Engineer: The target is a bacterial plasmid stabilization system protein, with this sequence: MPQLIWTPAALQDIQRLYRFLAEKDLNSAKRAVATIRHSVNILAHQPQVGRPVEEMDTEFREWPIDFGNSGYIALYHFDGHTAVLLAVRHQSEAGY

The binder is an antibody Fv, and the starting design is: VH: QVQLVQSGAEVKKPGASVKVSCKAFGYTFTLFSIHWVRQAPGQGLEWVGWIKPGDGNTNYAQKFQGRVTMTRDTSISTAYMELSRLRSDDTAVYYCARSPLVDDDFDIWGQGTMVTVSS VL: DIQMTQSPSSVSASVGDRVTIACRASESIDTILNWYQQRPGKAPQLLIYAASILLSGVPSRFSGSGSGTDFTLTINSLQPEDFATYYCQQISSSSLTFGGGTKLEIK

The two are predicted to dock like this:
Amino acid sequence: MPQLIWTPAALQDIQRLYRFLAEKDLNSAKRAVATIRHSVNILAHQPQVGRPVEEMDTEFREWPIDFGNSGYIALYHFDGHTAVLLAVRHQSEAGY
Amino acid sequence: QVQLVQSGAEVKKPGASVKVSCKAFGYTFTLFSIHWVRQAPGQGLEWVGWIKPGDGNTNYAQKFQGRVTMTRDTSISTAYMELSRLRSDDTAVYYCARSPLVDDDFDIWGQGTMVTVSS
Amino acid sequence: DIQMTQSPSSVSASVGDRVTIACRASESIDTILNWYQQRPGKAPQLLIYAASILLSGVPSRFSGSGSGTDFTLTINSLQPEDFATYYCQQISSSSLTFGGGTKLEIK
């Protein structure tokens, strides 16, 4: 069965993003996490849908995630067999 | 493999206490909450409470306040639920469940621990 | 606590049928609602989170909808393995609550 592996760093990113929204609206924070989890599921089955990242090896890819009028970006690695979610950031954040 | 493995069945008399363990495998124990849910025979699901293994903070359903204590040992990735002053209507299967990513979706459940309270 | 009312409490159906199960919250919970399936003698399993999002690996014949106070779980083209009890769960408040369950039985 295809799988997407979540790294501890990616899980910690989700916690950071959740805390930021939860200060303003707990239900929006829960929807954002659900949206991120749902959106990255495609990477388990079609891991080459993400875009290459400038100045990284071709195995590193980004997957944009829409949420309201903004969004998130997931950084993952695909070696031809396994997709590994490395980081998640808000689209307004600089880098990883 | 990600899983939760619970301790074995317990038979207790009214007035006693029971402590059920829930050992986590295959993931970073401190990054997820552990919830406890019970189910009396032939009945529905009832949330008991949660513990956050990272800091040990807990939140208990009002019905169980004062009778339940949830703890953990992070060195062996194990959560515990202790229920005191048992009565016959505490007879139930007690499940632990993991909540991923700070939301309260229970994606991984233990196999359940039958606790029987009878005289 | 937010009360969750499921209906019906049980339903009999045949393989291939379409079944709809309702869940109503005593106050608005937005879309912060989960659905679980529990087969006899087994632990519950998460099917749907955020009212409508299927967990990876859940068959597409399952769907969820609703927001606010009224929610539904629909099973299209019922299969033998779908005969189980289904629970909704609100996670909008700090005190989580389940619906009373809907037992789906073979006719």
């Amino acid at each position: 069965m295809p799988q997407l592996i979540w790294t501890p760093a990616a899980l910690q990113d989700i916690q950071r993003l959740y805390r930021f929204l939860a200060e303003k609206d707990l239900n929006s924070a829960k929807r954002a996490v659900a949206t991120i989890r749902h959106s990255v599921n495609i990477l388990a089955h079609q891991p080459q849908v993400g875009r290459p990242v400038e100045e990284m090896d071709t195995e590193f890819r980004e997957w944009p995630i829409d949420f309201g009028n903004s969004g998130y970006i997931a950084l993952y690695h695909f070696d031809g067999h396994t997709a590994v979610l490395l980081a998640v950031r808000h689209q307004s954040e600089a880098g990883y | 493999q990600v899983q939760l493995v619970q301790s074995g069945a317990e038979v207790k008399k009214p007035g006693a206490s029971v402590k059920v363990s829930c050992k986590a495998f295959g993931y970073t124990f401190t990054l997820f909450s552990i919830h406890w849910v019970r189910q009396a025979p032939g009945q529905g699901l009832e949330w008991v409470g949660w513990i956050k293994p990272g800091d040990g903070n807990t939140n208990y359903a009002q019905k169980f306040q004062g009778r339940v204590t949830m703890t953990r040992d992070t060195s062996i990735s194990t959560a515990y639920m202790e229920l005191s002053r048992l009565r016959s209507d505490d007879t139930a299967v007690y499940y632990c469940a993991r909540s991923p990513l700070v939301d309260d979706d229970f994606d991984i459940w233990g196999q359940g621990t039958m606790v029987t309270v009878s005289s | 606590d937010i009360q969750m009312t499921q209906s019906p409490s049980s339903v009999s159906a045949s393989v291939g049928d379409r079944v709809t199960i309702a869940c109503r919250a005593s106050e608005s919970i937005d879309t912060i609602l989960n659905w679980y399936q529990q087969r006899p003698g087994k632990a519950p399993q998460l099917l749907i989170y955020a009212a409508s999002i299927l967990l990876s690996g859940v068959p597409s014949r399952f769907s969820g909808s609703g927001s606010g106070t009224d929610f539904t779980l629909t099973i299209n083209s019922l299969q033998p393995e779908d005969f189980a009890t289904y629970y909704c769960q609100q996670i909008s408040s700090s005190s989580l609550t389940f619906g009373g369950g809907t037992k789906l039985e073979i006719k």

How does it sit on the target?

Analyst: All the structures and outcomes here come from a structure prediction model, and none has been tested by experiment. Residues are numbered sequentially along each chain, not by an antibody scheme.

The Fv lies against a helical surface. VH L31 rests on target P8, L11 and Q12 and makes a backbone hydrogen bond to Q15, while VH F32 also meets target L11. VH L101 lies against target L11, I14, V33 and R37, and VH V102 against target Q15 and Y18. VH D103 and D105 form salt bridges with target R37, and VH D104 with target K30.

VL D30 pairs with target R31, VL I32 covers target N27 and K30, and VL I91 makes a backbone hydrogen bond to that lysine. VL Y49 touches target A34 and R37 and hydrogen-bonds to the backbone of H38. VL I53 sits against target A34 and H38.

Engineer: What does VH V102L, in CDR-H3, do?

Analyst: It is predicted to impair binding. Valine fits against target Q15 and Y18, whereas the leucine mutant cannot be placed reliably on the target. Leucine is longer and branches farther from the backbone, so it may not fit the same space. The starting sequence remains the working design.

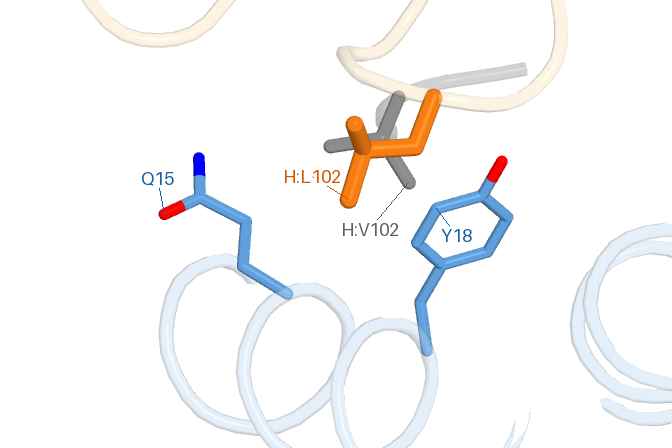
VH V102L, with the old side chain in gray, the new one in orange, and target Q15 and Y18 in blue. These views use one predicted model apiece and draw its polar contacts as dashes; the text follows the consensus of the predictions, so the two can differ.

Engineer: And VL L55V, in CDR-L2?

Analyst: Predicted binding is about the same. Leucine only grazes target R37, and the shorter valine has no consistent contact, so there seems to be little packing to lose here. Elsewhere, VH L31 loses its contact with target Q12 and its hydrogen bond to Q15. The mutation is not kept.

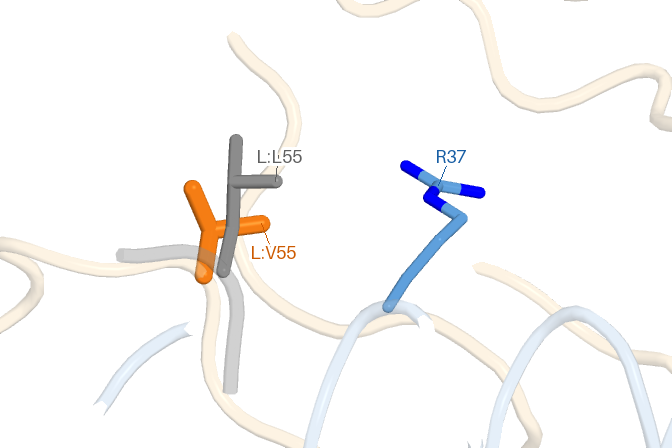
VL L55V with target R37.

Engineer: How about VH L31D, in CDR-H1?

Analyst: That mutant is expected to be a weaker binder. Leucine lies across target P8, L11 and Q12, and with aspartate no dependable pose emerges. A charge is probably costly beside the nonpolar proline and leucine, which cannot replace the water around a carboxylate. Leucine stays.

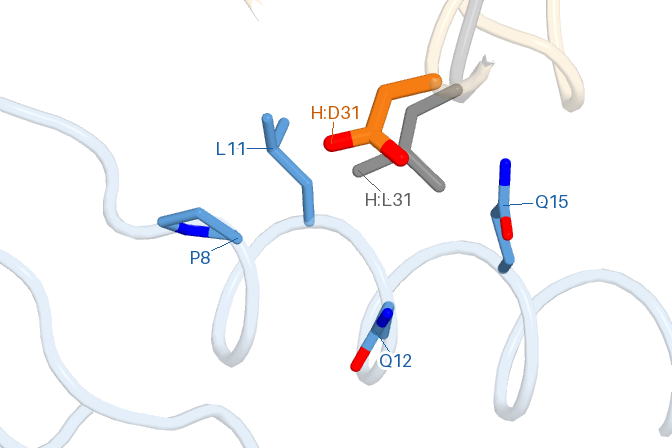
VH L31D laid onto the earlier design's pose, with target P8, L11, Q12 and Q15.

Engineer: What happens with VH P100Q, in CDR-H3?

Analyst: It is predicted to improve binding. Proline hardly reaches target R37, while glutamine settles against it. The longer side chain may supply useful contact, and removing proline's ring may also let the loop adjust. This mutant becomes the working design.

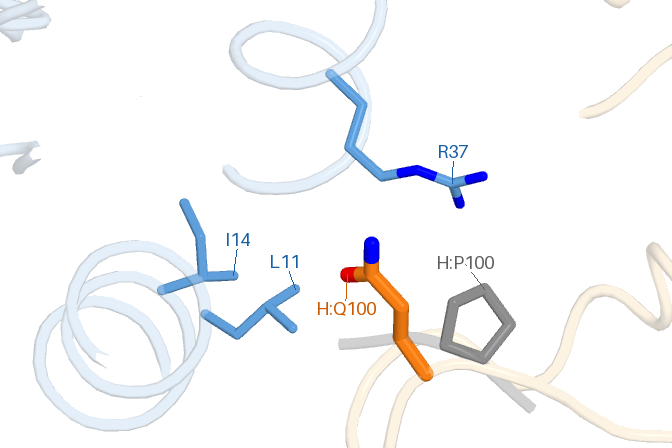
VH P100Q with target L11, I14 and R37.

Engineer: What about VL D30R, in CDR-L1?

Analyst: This one is predicted to bind far worse. Aspartate forms a salt bridge with target R31, and the arginine mutant has no trustworthy placement. The likely cause is that an attraction gives way to repulsion between positive charges. The working design keeps aspartate.

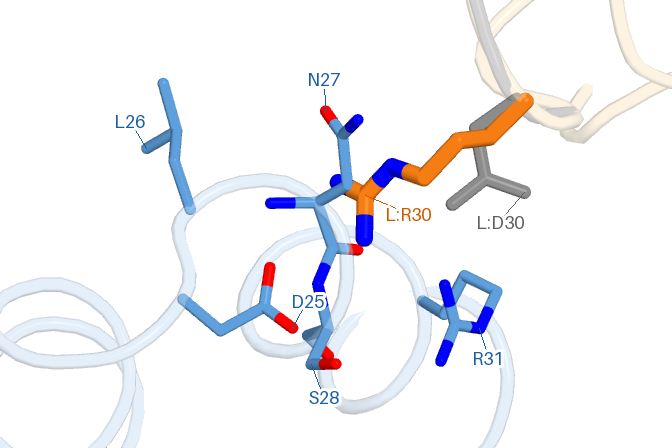
VL D30R laid onto the earlier design's pose, with target D25, L26, N27, S28 and R31.

Engineer: And VL Y49V, in the framework?

Analyst: A much weaker binder is expected. In the working design the tyrosine rests on target A34, but with valine the binding mode is uncertain. Valine probably cannot span the distance that the aromatic ring covers. A framework residue can be part of the binding surface, and this one is retained.

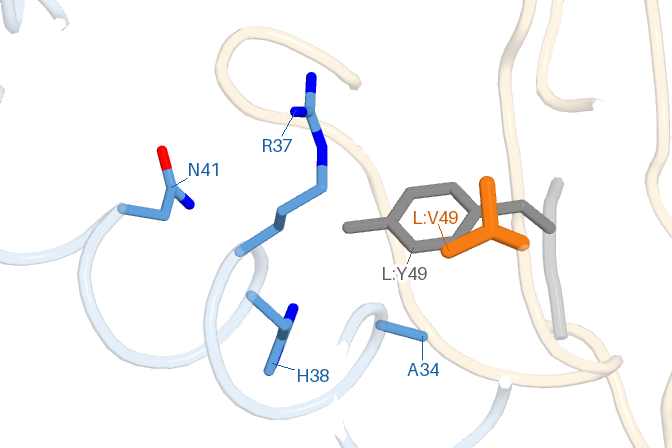
VL Y49V with target A34, R37, H38 and N41.

Engineer: How does VH L101E, in CDR-H3, fare?

Analyst: The mutation is predicted to impair binding. In the current working design this leucine no longer holds a consistent target contact, and the mutant gives no reliable pose, so the contacts do not explain the result. Another negative charge near VH D103, D104 and D105 might disturb the loop. Leucine remains.

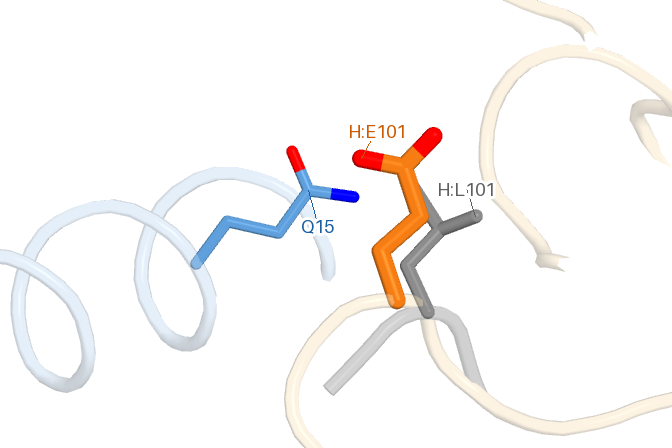
VH L101E with target Q15.

Engineer: What does VL S92A do in CDR-L3?

Analyst: It is predicted to bind worse. Serine only brushes target L26, N27 and K30, and the alanine mutant cannot be positioned with confidence. Alanine lacks the hydroxyl, which may matter beside these mostly polar residues, although such light contacts are thin evidence. Serine is kept.

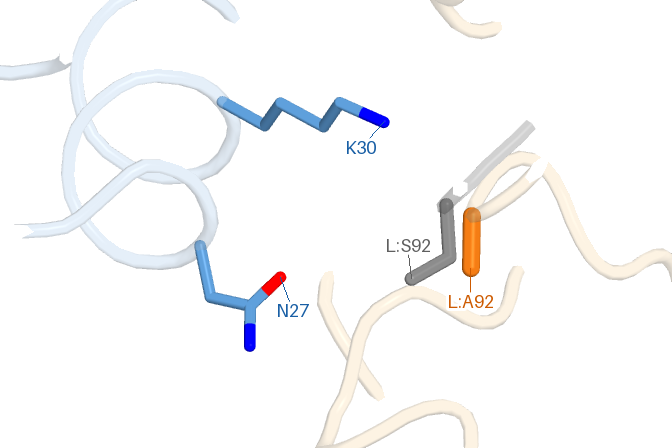
VL S92A with target N27 and K30.

Engineer: And VL I53Y, in CDR-L2?

Analyst: This mutant is expected to be a stronger binder. Isoleucine at this stage touches target H38, while tyrosine covers both A34 and H38. Its broad ring plausibly suits the surface formed by a small alanine and a flat histidine. VH V102 loses its contact with target Q15, but the mutation joins VH P100Q in the working design.

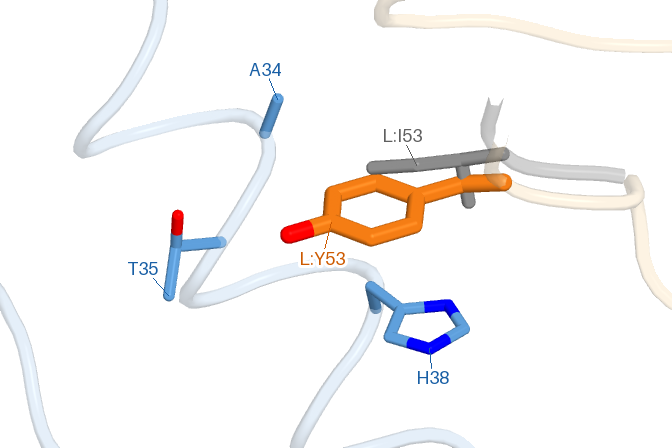
VL I53Y with target A34, T35 and H38.

Engineer: What about VL I32F, in CDR-L1?

Analyst: It is predicted to bind better. Phenylalanine keeps isoleucine's contacts with target N27 and K30 and extends to R31. Lysine and arginine have long hydrocarbon stems that an aromatic ring can lie against, which may explain the gain.

Elsewhere, VH V102 regains target Q15, while VH L31 loses its backbone hydrogen bond to that residue. VL D30 loses its packing against target R31, and VL S92 loses a hydrogen bond to target N27. The mutation is carried forward.

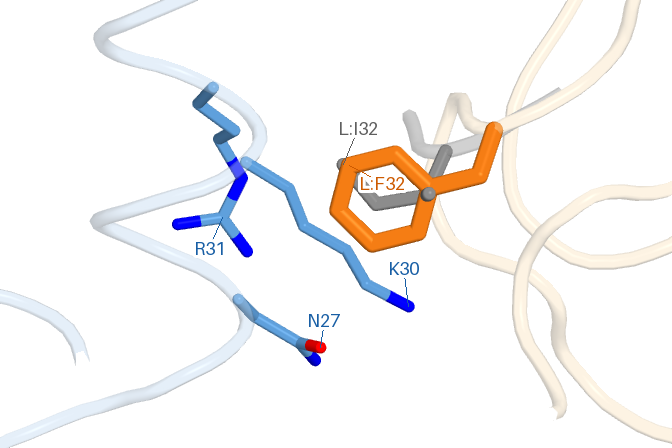
VL I32F with target N27, K30 and R31.

Engineer: And VL F32M, at the same position?

Analyst: That is predicted to impair binding severely. Methionine still meets target K30 and R31 but loses N27. That loss seems modest for so large an effect, and a flexible chain may also be a poor substitute for a rigid, flat ring. Phenylalanine stays.

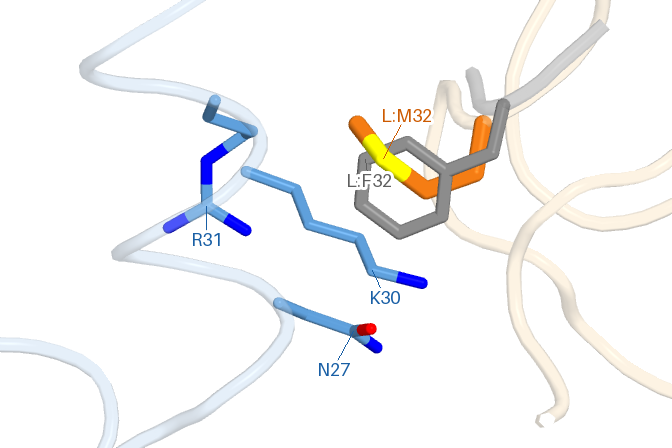
VL F32M with target N27, K30 and R31.

Engineer: What happens with VH V102I, in CDR-H3?

Analyst: A weaker binder is expected. Valine now contacts target Q15, Y18 and V33, and isoleucine keeps Y18 and V33 but loses Q15. Isoleucine and leucine are each just one carbon larger than valine and both fare worse, which suggests a tight space. The working design keeps valine.

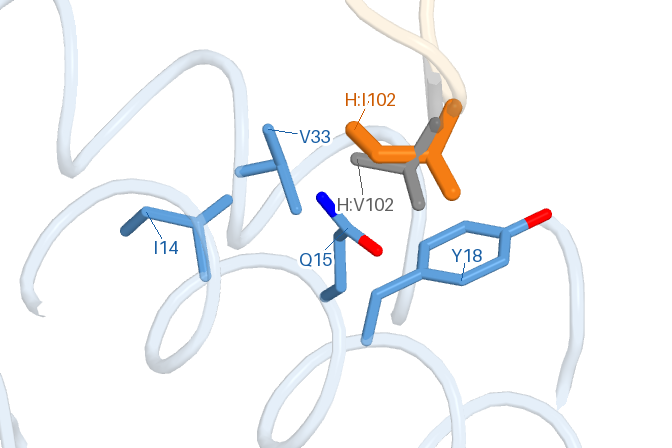
VH V102I with target I14, Q15, Y18 and V33.

Engineer: How about VH F32V, in CDR-H1?

Analyst: The mutant is predicted to bind worse. Phenylalanine rests against target L11, which valine scarcely reaches. CDR-H3 contacts change too: VH L101 picks up target W6, V33 and R37, while VH V102 loses target Q15. The new contacts apparently do not make up for the losses, and the mutation is left out.

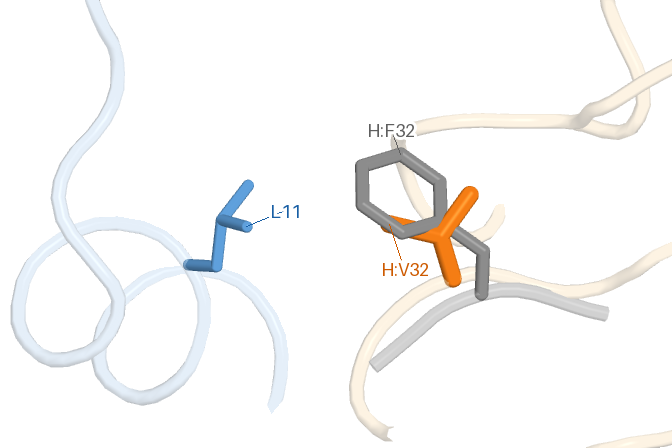
VH F32V with target L11.

Engineer: What does VL L55E do in CDR-L2?

Analyst: It is predicted to improve binding. Where leucine only skims target R37, glutamate forms a salt bridge with it. Since valine here makes little difference, the gain probably comes from placing a negative charge within reach of the arginine. The working design takes on this mutation.

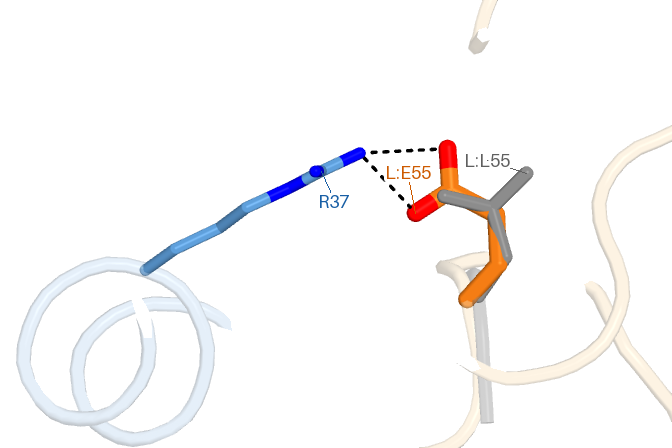
VL L55E with target R37.

Engineer: And VH L101M, in CDR-H3?

Analyst: It is expected to be a weaker binder. Methionine lies against target Q15, which leucine only brushes, and VL I91 gains a backbone hydrogen bond to target K30. These added contacts do not account for the decline. Leucine is retained.

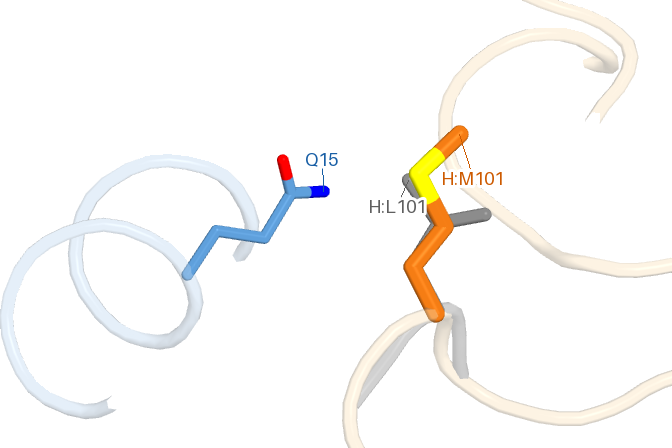
VH L101M with target Q15.

Engineer: Which design comes out best overall?

Analyst: The one carrying VH P100Q with VL I32F, I53Y and L55E. It is predicted to bind far better than the start, and its interface is modelled with confidence. Its sequence is: VH: QVQLVQSGAEVKKPGASVKVSCKAFGYTFTLFSIHWVRQAPGQGLEWVGWIKPGDGNTNYAQKFQGRVTMTRDTSISTAYMELSRLRSDDTAVYYCARSQLVDDDFDIWGQGTMVTVSS VL: DIQMTQSPSSVSASVGDRVTIACRASESIDTFLNWYQQRPGKAPQLLIYAASYLESGVPSRFSGSGSGTDFTLTINSLQPEDFATYYCQQISSSSLTFGGGTKLEIK

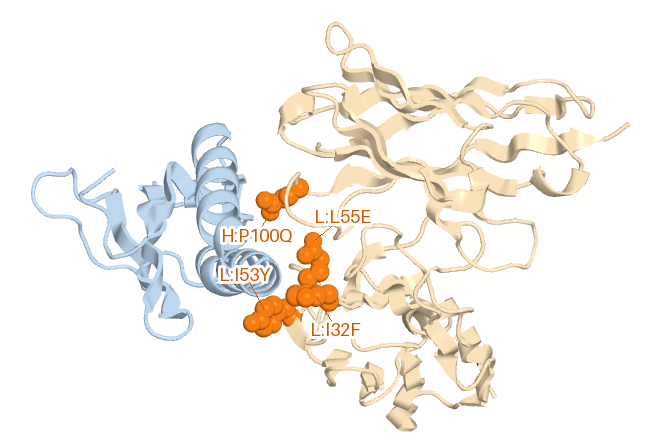
The whole final complex, with the target in pale blue, the binder in pale orange, and the side chains that differ from the start as orange spheres.

Engineer: So what does this target want from a binder?

Analyst: The predictions favor acidic side chains facing its arginines: VL D30 at target R31, and VH D103, VH D105 and VL E55 around target R37. They also favor aromatic rings along that helical stretch, with VL F32 on target N27, K30 and R31, VL Y53 on target A34 and H38, and VL Y49, which ends up against target R37 and H38. Serine is preferred to alanine at VL 92, where the final design has a backbone hydrogen bond to target K30.

The nonpolar patch at target P8 and L11 suits the hydrophobic VH L31 and F32. Glutamine is preferred to proline at VH 100, and in the final design it too lies on target L11. A compact valine at VH 102 suits target Q15, Y18 and V33.

The predictions argue against a positive charge at VL 30, an acid at VH 31 or 101, a larger side chain at VH 102, and giving up the rings at VH 32, VL 32 or VL 49. They also prefer leucine to methionine at VH 101, so extra contact alone is no guarantee of better predicted binding.